Target, a DUF952 domain-containing protein from Cyanophyceae: MQIVFHIVARKETENRKSRAYYEPSSLLTEGFIHCSYLHQVCRVANLFYQGQTDLLLMEIDKTKIGCQVIDEDLYDSGETFPHVYGKIPWYAVIAVHEFPTNEDGTFNLPSSVVAK

Starting antibody Fv, with each chain numbered sequentially: VH: QVQLVQSGGEVKKPGASVKVSCKASGYNIGERPLSWVRQAPGQGLEWMGWIRQDIGRKNYEQKFQGRVTMTTDTSTGTAYMELRSLTSDDTAVYYCARERLFRLLFGSVYGLLVWGQGTTVTVSS VL: DIQLTQSPDSLAVSLGERATINCKSSQSIVSSLSGNSYLAWYQQKPGQPPKLLIYWASIRLSGVPDRFSGSGSGTDFTLTISSLQAEDVAVYYCQQNYLLRITFGGGTKVDIK

A model of the two together, with the target as the first chain:
């Protein structure tokens, strides 16, 4: 099983029960959904989400996504990230973890992810 | 260095087709969107569409739907734009241009940073 | 589709004076994720392809002189050349890429008065 993670605001998941797919606005504005492998999650969170609250971490079975997933560097960062070029079926989402913000605005991996 | 080198100028009759090539060096041409933009004499820039071969995606401007075909040959590093059913209104300089990069949440450099030198297409009876 | 309207069509400015170019979008081009606007500015000189100057409405590309600045958000955008130089004589275009479909403004020709 190959796993990718996606950082998301809680309110973006509130229609999960009424829809078959996760379809964020980035599909319209960027053409893809940005994801991270496990070792990238906290670095992304601490660089780009610092101080944001009420976030969730979606754990996704890459093999069940169905559309193209491409490891690429569109940011000139020197590092590739998995980008999903389509909507993600909710059945590909293995778990949705609370992703609490530390008091200094930083993030650590949730214990529910590490325990696996 | 990323570079885009286009094919030479062409003269065509109304009703014919033209196929302009754009050869990339310094990157894999299918890994980023490649746009085609034209400019009629004394006129502004007109976006025609883009293609990204590695994900099988294309997006054509509505005005050119049905008349334009954009393709990429990754084995030669060359993109092609074919425009059919030419009229005198299609007389223009045709450019290929590549996005540098973009980001979801925190903008990095984006936009058409790398341009080909242009290919003049003249449609005359 | 999103339309961009530039004004004026042409502008004559004395050397060392300020040139101001406006670009108006038919709808908001703001990212709901970042708050940045999907607006770029290009310079084009005769016989040359366009050259990117500014992206995200206000961020100057490395190597572009400080006299070029962009401002605005949402629908109303401005390119300012604070002190026009002889090499700034060109046509300037705004460009949006909000929904992965590109639109250019009609262009503004800047000349020395």
């Amino acid at each position: 099983m190959q796993i990718v993670f996606h950082i998301v605001a809680r309110k973006e998941t509130e229609n999960r029960k009424s829809r078959a797919y996760y379809e964020p606005s980035s599909l319209l504005t960027e053409g893809f959904i940005h994801c991270s492998y496990l070792h990238q999650v906290c670095r992304v969170a601490n660089l780009f989400y610092q101080g944001q609250t009420d976030l969730l971490l979606m754990e996704i079975d890459k093999t069940k996504i169905g559309c193209q997933v491409i490891d690429e560097d569109l940011y000139d960062s020197g590092e590739t990230f998995p980008h999903v070029y389509g909507k993600i079926p909710w059945y590909a989402v293995i778990a949705v973890h609370e992703f609490p913000t530390n008091e200094d605005g930083t993030f650590n991996l949730p214990s529910s992810v590490v325990a696996k | 260095q990323v570079q885009l080198v286009q094919s030479g100028g062409e003269v065509k009759k109304p009703g014919a087709s033209v196929k302009v090539s754009c050869k990339a060096s310094g990157y894999n041409i299918g890994e980023r969107p490649l746009s085609w933009v034209r400019q009629a004499p004394g006129q502004g820039l007109e976006w025609m569409g883009w293609i990204r071969q590695d994900i099988g995606r294309k997006n054509y401007e509505q005005k050119f739907q049905g008349r334009v075909t954009m393709t990429t040959d990754t084995s030669t590093g060359t993109a092609y734009m074919e425009l059919r059913s030419l009229t005198s209104d299609d007389t223009a300089v045709y450019y290929c241009a590549r996005e540098r990069l973009f980001r979801l949440l925190f903008g990095s450099v984006y936009g058409l940073l790398v341009w080909g030198q242009g290919t003049t297409v003249t449609v005359s009876s | 589709d999103i339309q961009l309207t530039q004004s004026p069509d042409s502008l004559a400015v004395s050397l060392g004076e300020r040139a101001t170019i406006n670009c108006k979008s038919s709808q908001s081009i703001v990212s709901s994720l970042s708050g940045n606007s999907y607006l770029a500015w290009y310079q084009q000189k005769p016989g040359q392809p366009p050259k990117l100057l500014i992206y995200w409405a206000s961020i100057r590309l490395s190597g572009v002189p400080d006299r070029f600045s962009g401002s605005g958000s949402g629908t109303d955008f401005t390119l300012t050349i604070s002190s026009l130089q002889a090499e700034d004589v060109a046509v300037y275009y705004c460009q949006q890429n909000y929904l992965l479909r590109i639109t250019f403004g009609g262009g503004t020709k800047v000349d020395i008065k």

The structures and binding effects described here come from computation, so they are plausible estimates and not measurements.

## Step 1: Heavy-chain D54R and F106G

In the starting design, heavy-chain Asp54 grazes target Gln68, and heavy-chain Phe106 rests against target Phe48. With D54R and F106G, the antibody is a far better predicted binder and becomes the working design.

Arg54 lies against target Ile70 and hydrogen-bonds to the backbone of target Asp71, while Gly106 only skims target Glu30. Heavy-chain Arg98 also gains a salt bridge to target Asp76. A positive charge probably suits this acidic stretch, and glycine may let CDR-H3 settle differently, but the two contributions cannot be separated.

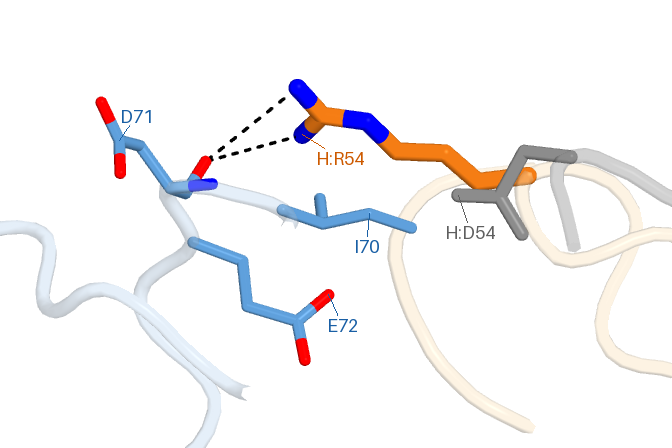
Heavy-chain D54R near target Ile70, Asp71 and Glu72, with the old side chain gray, the new one orange and target residues blue. The close-ups each come from a single predicted structure, whose polar contacts are dashed; a bond that most other predictions lack is treated as absent in the text.

## Step 2: Heavy-chain R32T, light-chain L100N

R32T replaces an arginine that hydrogen-bonds to the target's Asp73 backbone, touches its Leu74 and pairs with its Asp76. L100N replaces a leucine lying against target Thr29 and Glu30. Together they bring a large predicted loss.

No reliable binding arrangement emerges. Either the missing charge or the loss of nonpolar packing could be responsible.

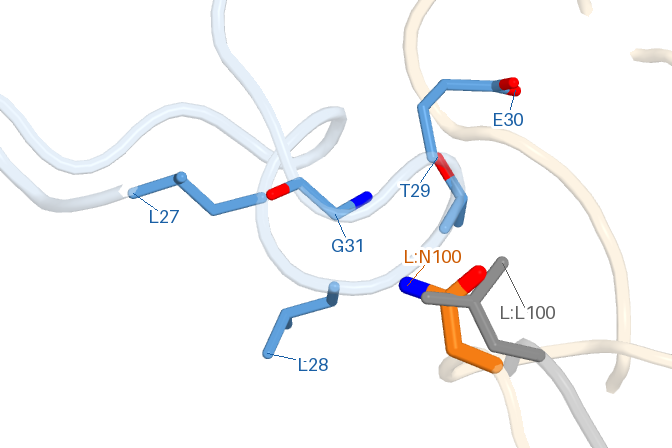
Light-chain L100N near target Leu28, Thr29 and Glu30.

## Step 3: Heavy-chain R103E

R103E reverses the charge of a residue that only brushes target Phe48 and Tyr75. It is computed to be strongly unfavorable.

Glutamate keeps those faint contacts, but heavy-chain Arg98 loses its salt bridge to target Asp76, and heavy-chain Arg100 its hydrogen bond to the target's Tyr75 backbone. A negative charge may unsettle this loop against an acidic surface.

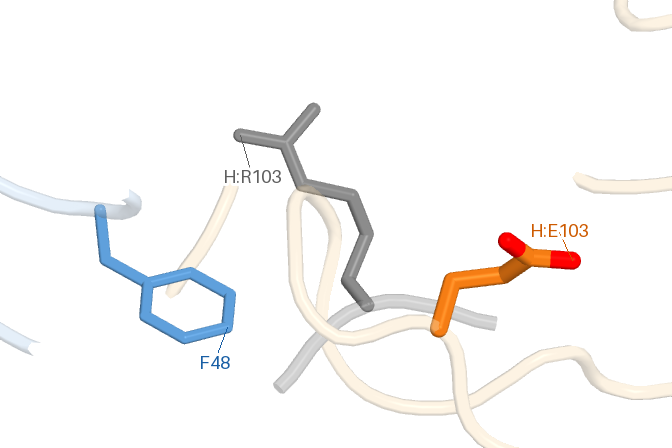
Heavy-chain R103E beside target Phe48.

## Step 4: Heavy-chain R32Q, I55R, R57K and G107S

Arg32 engages target Asp73, Leu74 and Asp76, and Ile55 sits against target Ile70 and Tyr85. Arg57 grazes target Gly31 and Tyr85, while the Gly107 backbone hydrogen-bonds to target Glu30. With all four replaced, the design ranks far worse.

Its placement is too uncertain to assign contacts. Glutamine cannot keep the salt bridge of Arg32, but that is only one possible cause.

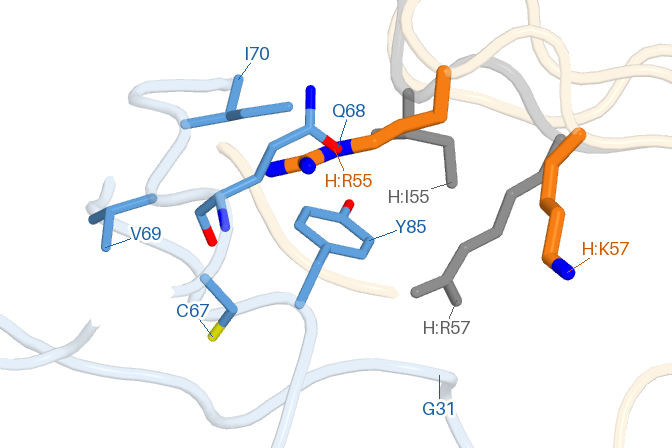
Heavy-chain I55R and R57K, overlaid on the working design's pose, near target Gly31, Ile70 and Tyr85.

## Step 5: Heavy-chain I55K, R100K and L113R, light-chain S32Y

Heavy-chain Ile55 contacts target Ile70 and Tyr85, and heavy-chain Arg100 bonds to the target's Tyr75 backbone and Asp76 side chain. Heavy-chain Leu113 just reaches that aspartate, and light-chain Ser32 has no lasting contact. The four changes are predicted to destabilize the complex greatly.

No dependable pose results. Lysine may fit poorly against target Ile70 or fail to reproduce arginine's several bonds.

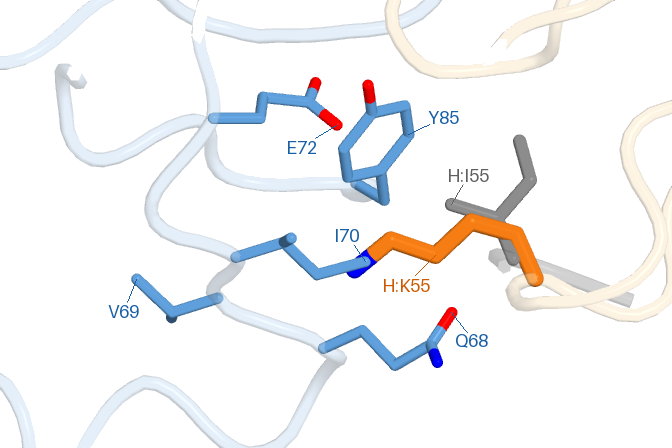
Heavy-chain I55K, overlaid on the working design's pose, near target Ile70, Glu72 and Tyr85.

## Step 6: Light-chain L33Q and Y38L

L33Q alters a leucine that skims target Ser25, and Y38L removes a ring resting on target Thr29. The result is a much poorer predicted binder.

The antibody cannot be placed confidently. Losing the tyrosine's packing is a plausible cause, though it is not tested alone.

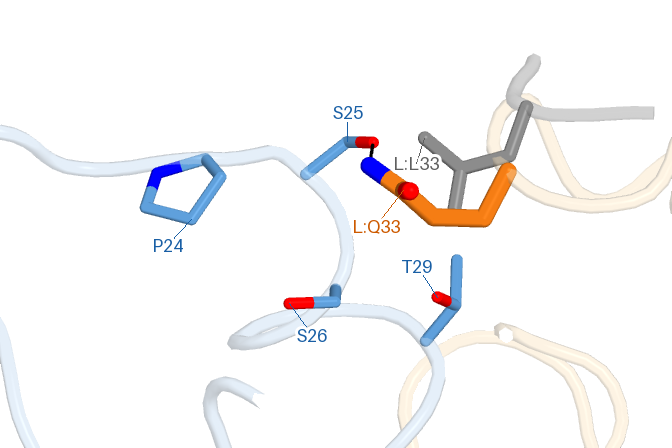
Light-chain L33Q near target Ser25, Ser26 and Thr29.

## Step 7: Heavy-chain Y110E

Y110E replaces a tyrosine in light contact with target Glu30, Phe32 and Leu74. The predicted loss is large.

Glu110 finds no steady partner, and the salt bridge from heavy-chain Arg98 to target Asp76 disappears. As in step 3, an added acid may disturb CDR-H3, although the missing ring could also matter.

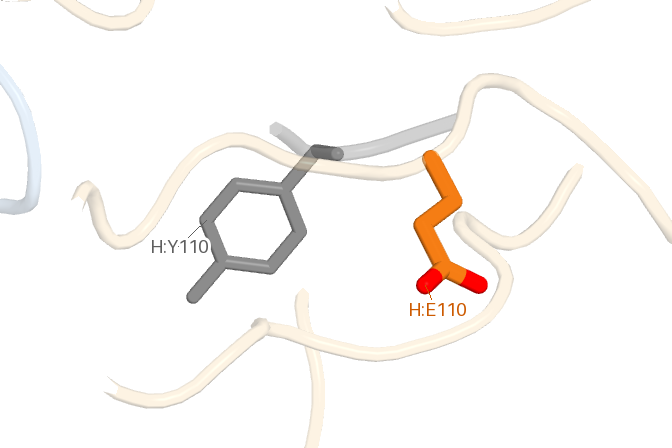
Heavy-chain Y110E, with the old binder overlaid on the new pose and no target residue close enough to draw.

## Step 8: Heavy-chain R100T and Y110G

Arg100 pairs with target Asp76 and hydrogen-bonds to the target's Tyr75 backbone, while Tyr110 grazes target Glu30, Phe32 and Leu74. Shortening both is computed to be highly unfavorable.

Neither new residue holds a target contact, and heavy-chain Arg32 and Arg54 lose contacts too. Removing a salt bridge and a ring together probably loosens the surrounding interface.

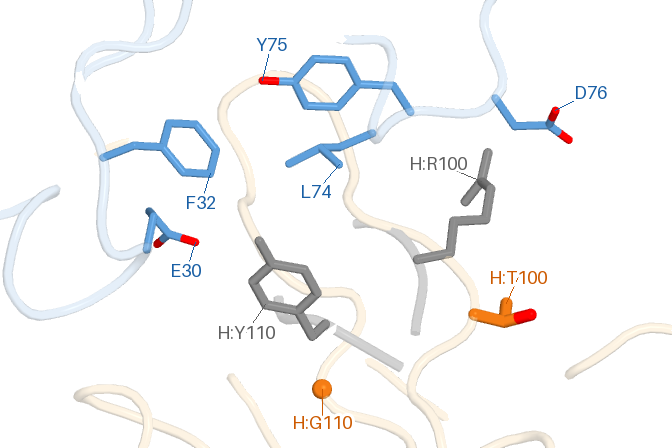
Heavy-chain R100T and Y110G with target Glu30, Phe32, Leu74, Tyr75 and Asp76.

## Step 9: Heavy-chain K58R, light-chain L100G

K58R alters a residue with no persistent target contact, and L100G removes the side chain covering target Thr29 and Glu30. This pair ranks much worse.

The bound arrangement is uncertain. Together with step 2, this suggests that light-chain Leu100 supplies useful packing, though neither step isolates it.

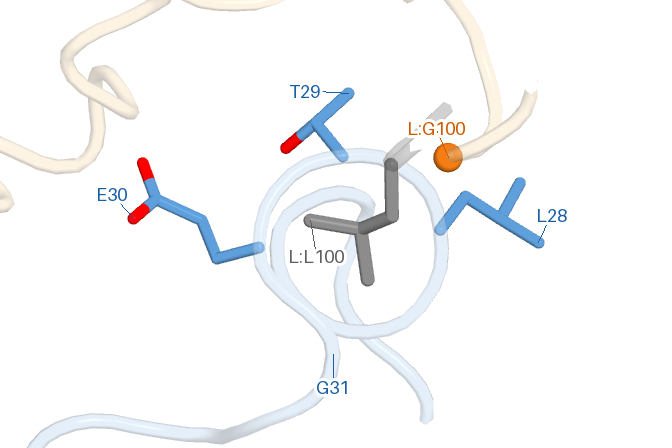
Light-chain L100G near target Leu28, Thr29, Glu30 and Gly31.

## Step 10: Heavy-chain R32K

R32K keeps the positive charge facing target Asp73, Leu74 and Asp76. It is predicted to stabilize the complex and enters the working design.

Lysine makes the same contacts. Elsewhere, heavy-chain Arg103 settles against target Phe48 and Tyr75, and heavy-chain Tyr110 against target Glu30, while heavy-chain Ile55 and Leu104 lose some packing. The local contacts do not explain the gain, which may come from this rearrangement.

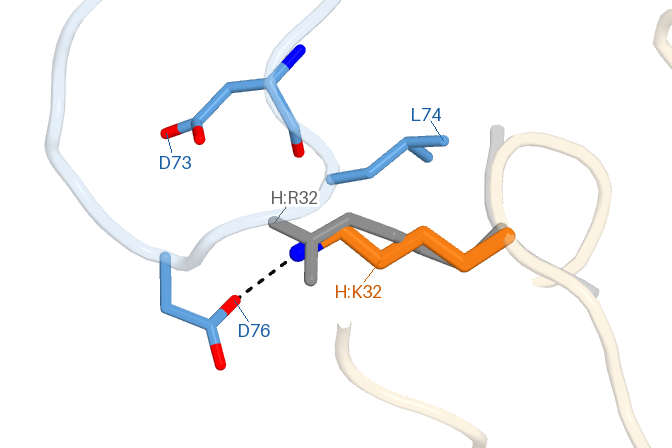
Heavy-chain R32K with target Asp73, Leu74 and Asp76.

## Step 11: Heavy-chain K32R, light-chain L61F

K32R restores arginine where lysine contacts target Asp73, Leu74 and Asp76, and L61F enlarges a residue with no steady target contact. The variant is a far poorer predicted binder.

The antibody shifts. Arg32 keeps its polar bonds but leaves target Leu74, which also loses its backbone hydrogen bond with heavy-chain Leu101. Phe61 gains no contact, so any effect it has is probably indirect.

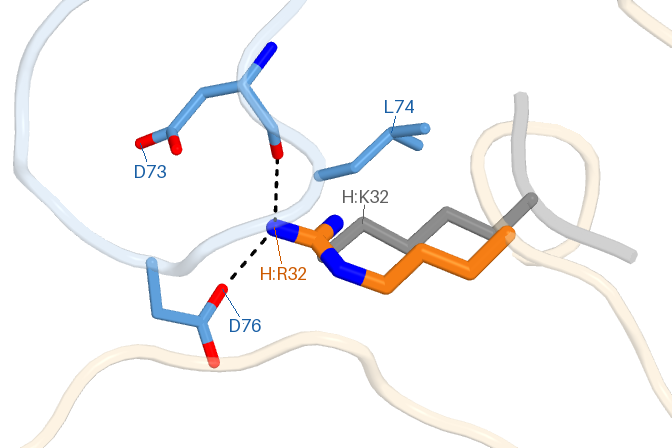
Heavy-chain K32R with target Asp73, Leu74 and Asp76.

## Step 12: Heavy-chain K32R, R52K, L105G and L112M

Lys32 engages target Asp73, Leu74 and Asp76, while Arg52 pairs with target Glu72 and hydrogen-bonds to target Tyr85. Leu105 brushes target Phe48 and Gln52, and Leu112 has no lasting contact. The four changes give a predicted gain, and all are carried forward.

Arg32 and Lys52 preserve the earlier contacts, Gly105 touches the target only lightly, and Met112 remains unengaged. Heavy-chain Arg103 gains a hydrogen bond to target Tyr49, heavy-chain Ser108 to target Tyr75, and heavy-chain Arg57 to the target's Gly31 backbone. Glycine may help CDR-H3 fit more closely, but no single change can be credited.

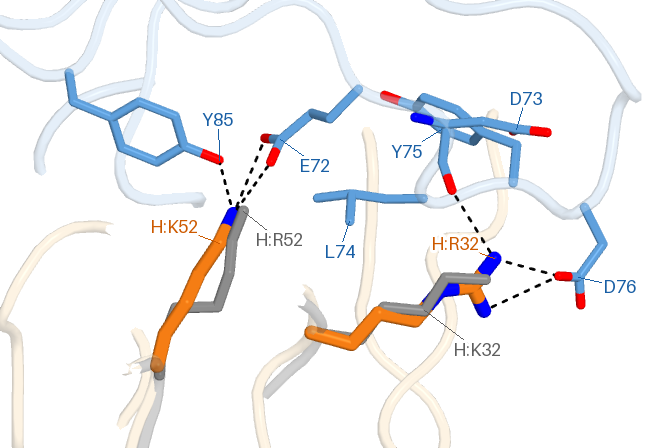
Heavy-chain K32R and R52K with target Glu72, Asp73, Leu74, Asp76 and Tyr85.

## Step 13: Heavy-chain R103P, light-chain L33E

Heavy-chain Arg103 now hydrogen-bonds to target His34 and Tyr49 and lies against the target's His34, Phe48 and Tyr75 rings. Light-chain Leu33 rests on target Ser26. R103P with L33E is predicted to be strongly destabilizing.

Pro103 merely grazes target Tyr75, as Glu33 does target Ser25. Proline cannot supply arginine's reach or hydrogen bonds, which likely contributes.

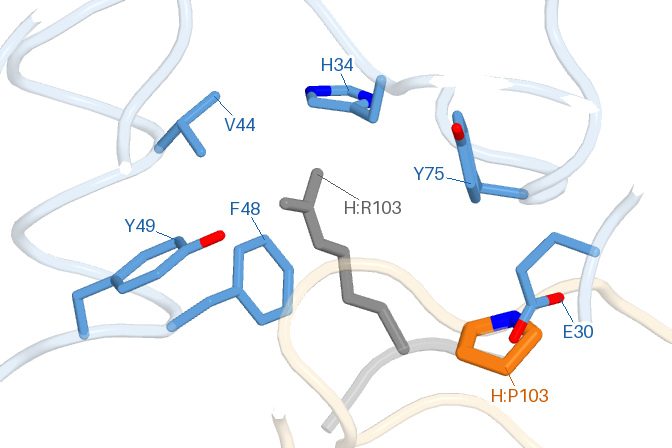
Heavy-chain R103P among target His34, Phe48, Tyr49 and Tyr75.

## Step 14: Heavy-chain R32K, R98S and G106N, light-chain Y38I

Heavy-chain Arg32 and Arg98 both pair with target Asp76, and heavy-chain Gly106 skims target Glu30, Phe48 and Tyr49. Light-chain Tyr38 hydrogen-bonds to target Thr29 and Glu30. The variant ranks worse than the working design.

Lys32 keeps only its salt bridge, Ser98 and Ile38 lose steady contact, and Asn106 meets target Tyr49. The new packing apparently fails to offset the lost polar bonds.

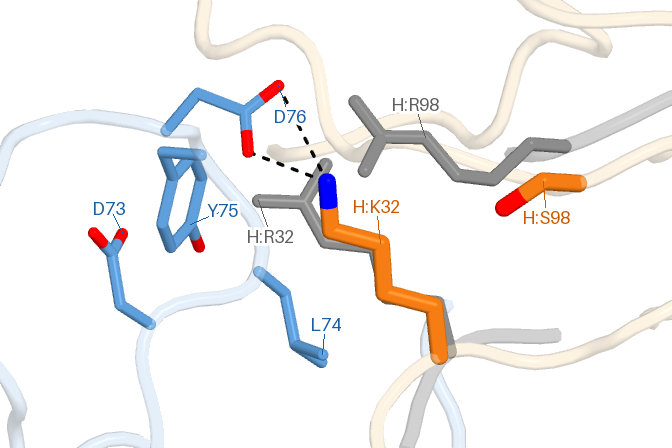
Heavy-chain R32K and R98S with target Asp73, Leu74, Tyr75 and Asp76.

## Step 15: Heavy-chain R103P

R103P alone removes the arginine contacting target His34, Phe48, Tyr49 and Tyr75. A large predicted loss follows.

No trustworthy pose emerges, but this change is evidently enough to cause a loss without light-chain L33E. Missing hydrogen bonds and a stiffer backbone are both plausible reasons.

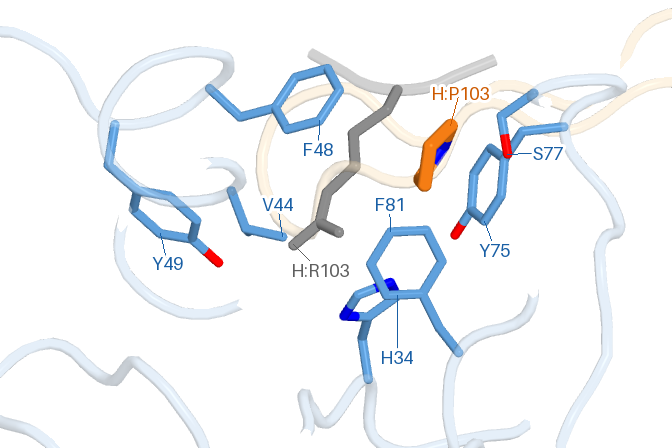
Heavy-chain R103P, overlaid on the working design's pose, among target His34, Phe48, Tyr49 and Tyr75.

## Step 16: Heavy-chain I55V and R103P

I55V trims a side chain touching target Gln68 and Tyr85, while R103P removes arginine from the same cluster of target rings. The combination is computed to be very unfavorable.

Val55 contacts target Ile70 and Tyr85. Pro103 sits against target Phe48 and Tyr75 without hydrogen bonds, suggesting that packing alone is insufficient there.

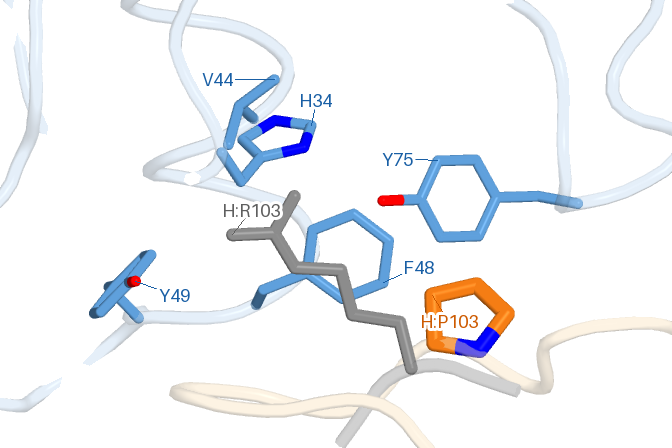
Heavy-chain R103P near target His34, Val44, Phe48, Tyr49 and Tyr75.

## Step 17: Heavy-chain V109T

V109T swaps a methyl group for a hydroxyl on a residue with no stable target contact. The design ranks far worse.

Thr109 makes no steady contact either, yet heavy-chain Arg103 loses its hydrogen bonds to target His34 and Tyr49, and heavy-chain Leu104 moves against target Phe48, Tyr75 and Phe81. Valine may support the loop shape that positions Arg103.

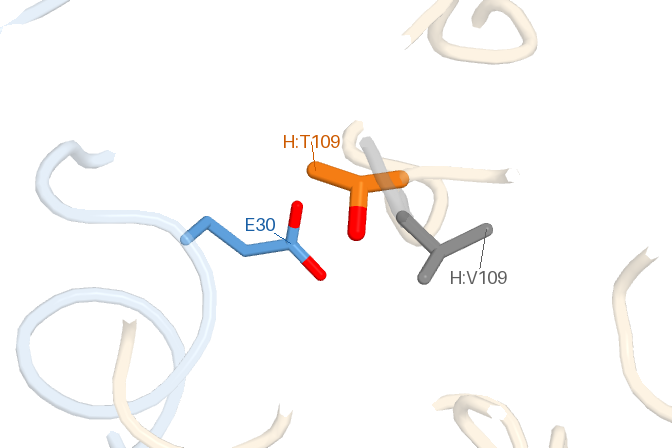
Heavy-chain V109T near target Glu30.

## The final design and what the target favors

The best design comes from step 12 and is a far better predicted binder than the start, with a confidently modelled interface. It carries heavy-chain R52K, D54R, L105G, F106G and L112M, with position 32 back to arginine.

Final sequence: VH: QVQLVQSGGEVKKPGASVKVSCKASGYNIGERPLSWVRQAPGQGLEWMGWIKQRIGRKNYEQKFQGRVTMTTDTSTGTAYMELRSLTSDDTAVYYCARERLFRLGGGSVYGMLVWGQGTTVTVSS VL: DIQLTQSPDSLAVSLGERATINCKSSQSIVSSLSGNSYLAWYQQKPGQPPKLLIYWASIRLSGVPDRFSGSGSGTDFTLTISSLQAEDVAVYYCQQNYLLRITFGGGTKVDIK

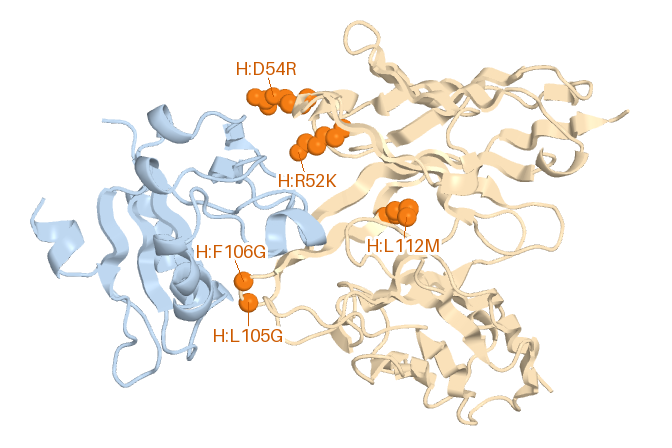
The final complex, with the target pale blue, the binder pale orange and side chains that differ from the start as orange spheres.

The predictions favor positive side chains along the target's acidic stretch from Asp71 to Asp76. Heavy-chain Arg32, Arg98 and Arg100 converge on target Asp76, heavy-chain Lys52 pairs with target Glu72, and heavy-chain Arg54 lies on neighboring target Ile70. Either arginine or lysine makes the contacts at heavy-chain positions 32 and 52.

The target's aromatic residues favor heavy-chain Arg103, which both packs and hydrogen-bonds, with nonpolar support from heavy-chain Leu101 and Ile55. The preferred CDR-H3 has glycines at 105 and 106 and keeps Val109 and Tyr110. Around target Thr29 and Glu30, the favored designs retain the hydroxyl-bearing ring of light-chain Tyr38 and the nonpolar bulk of light-chain Leu100.

The predictions argue against glutamate at heavy-chain 103 or 110, proline at 103 and threonine at 109. Less directly, they also argue against removing any of the positive charges around target Asp76.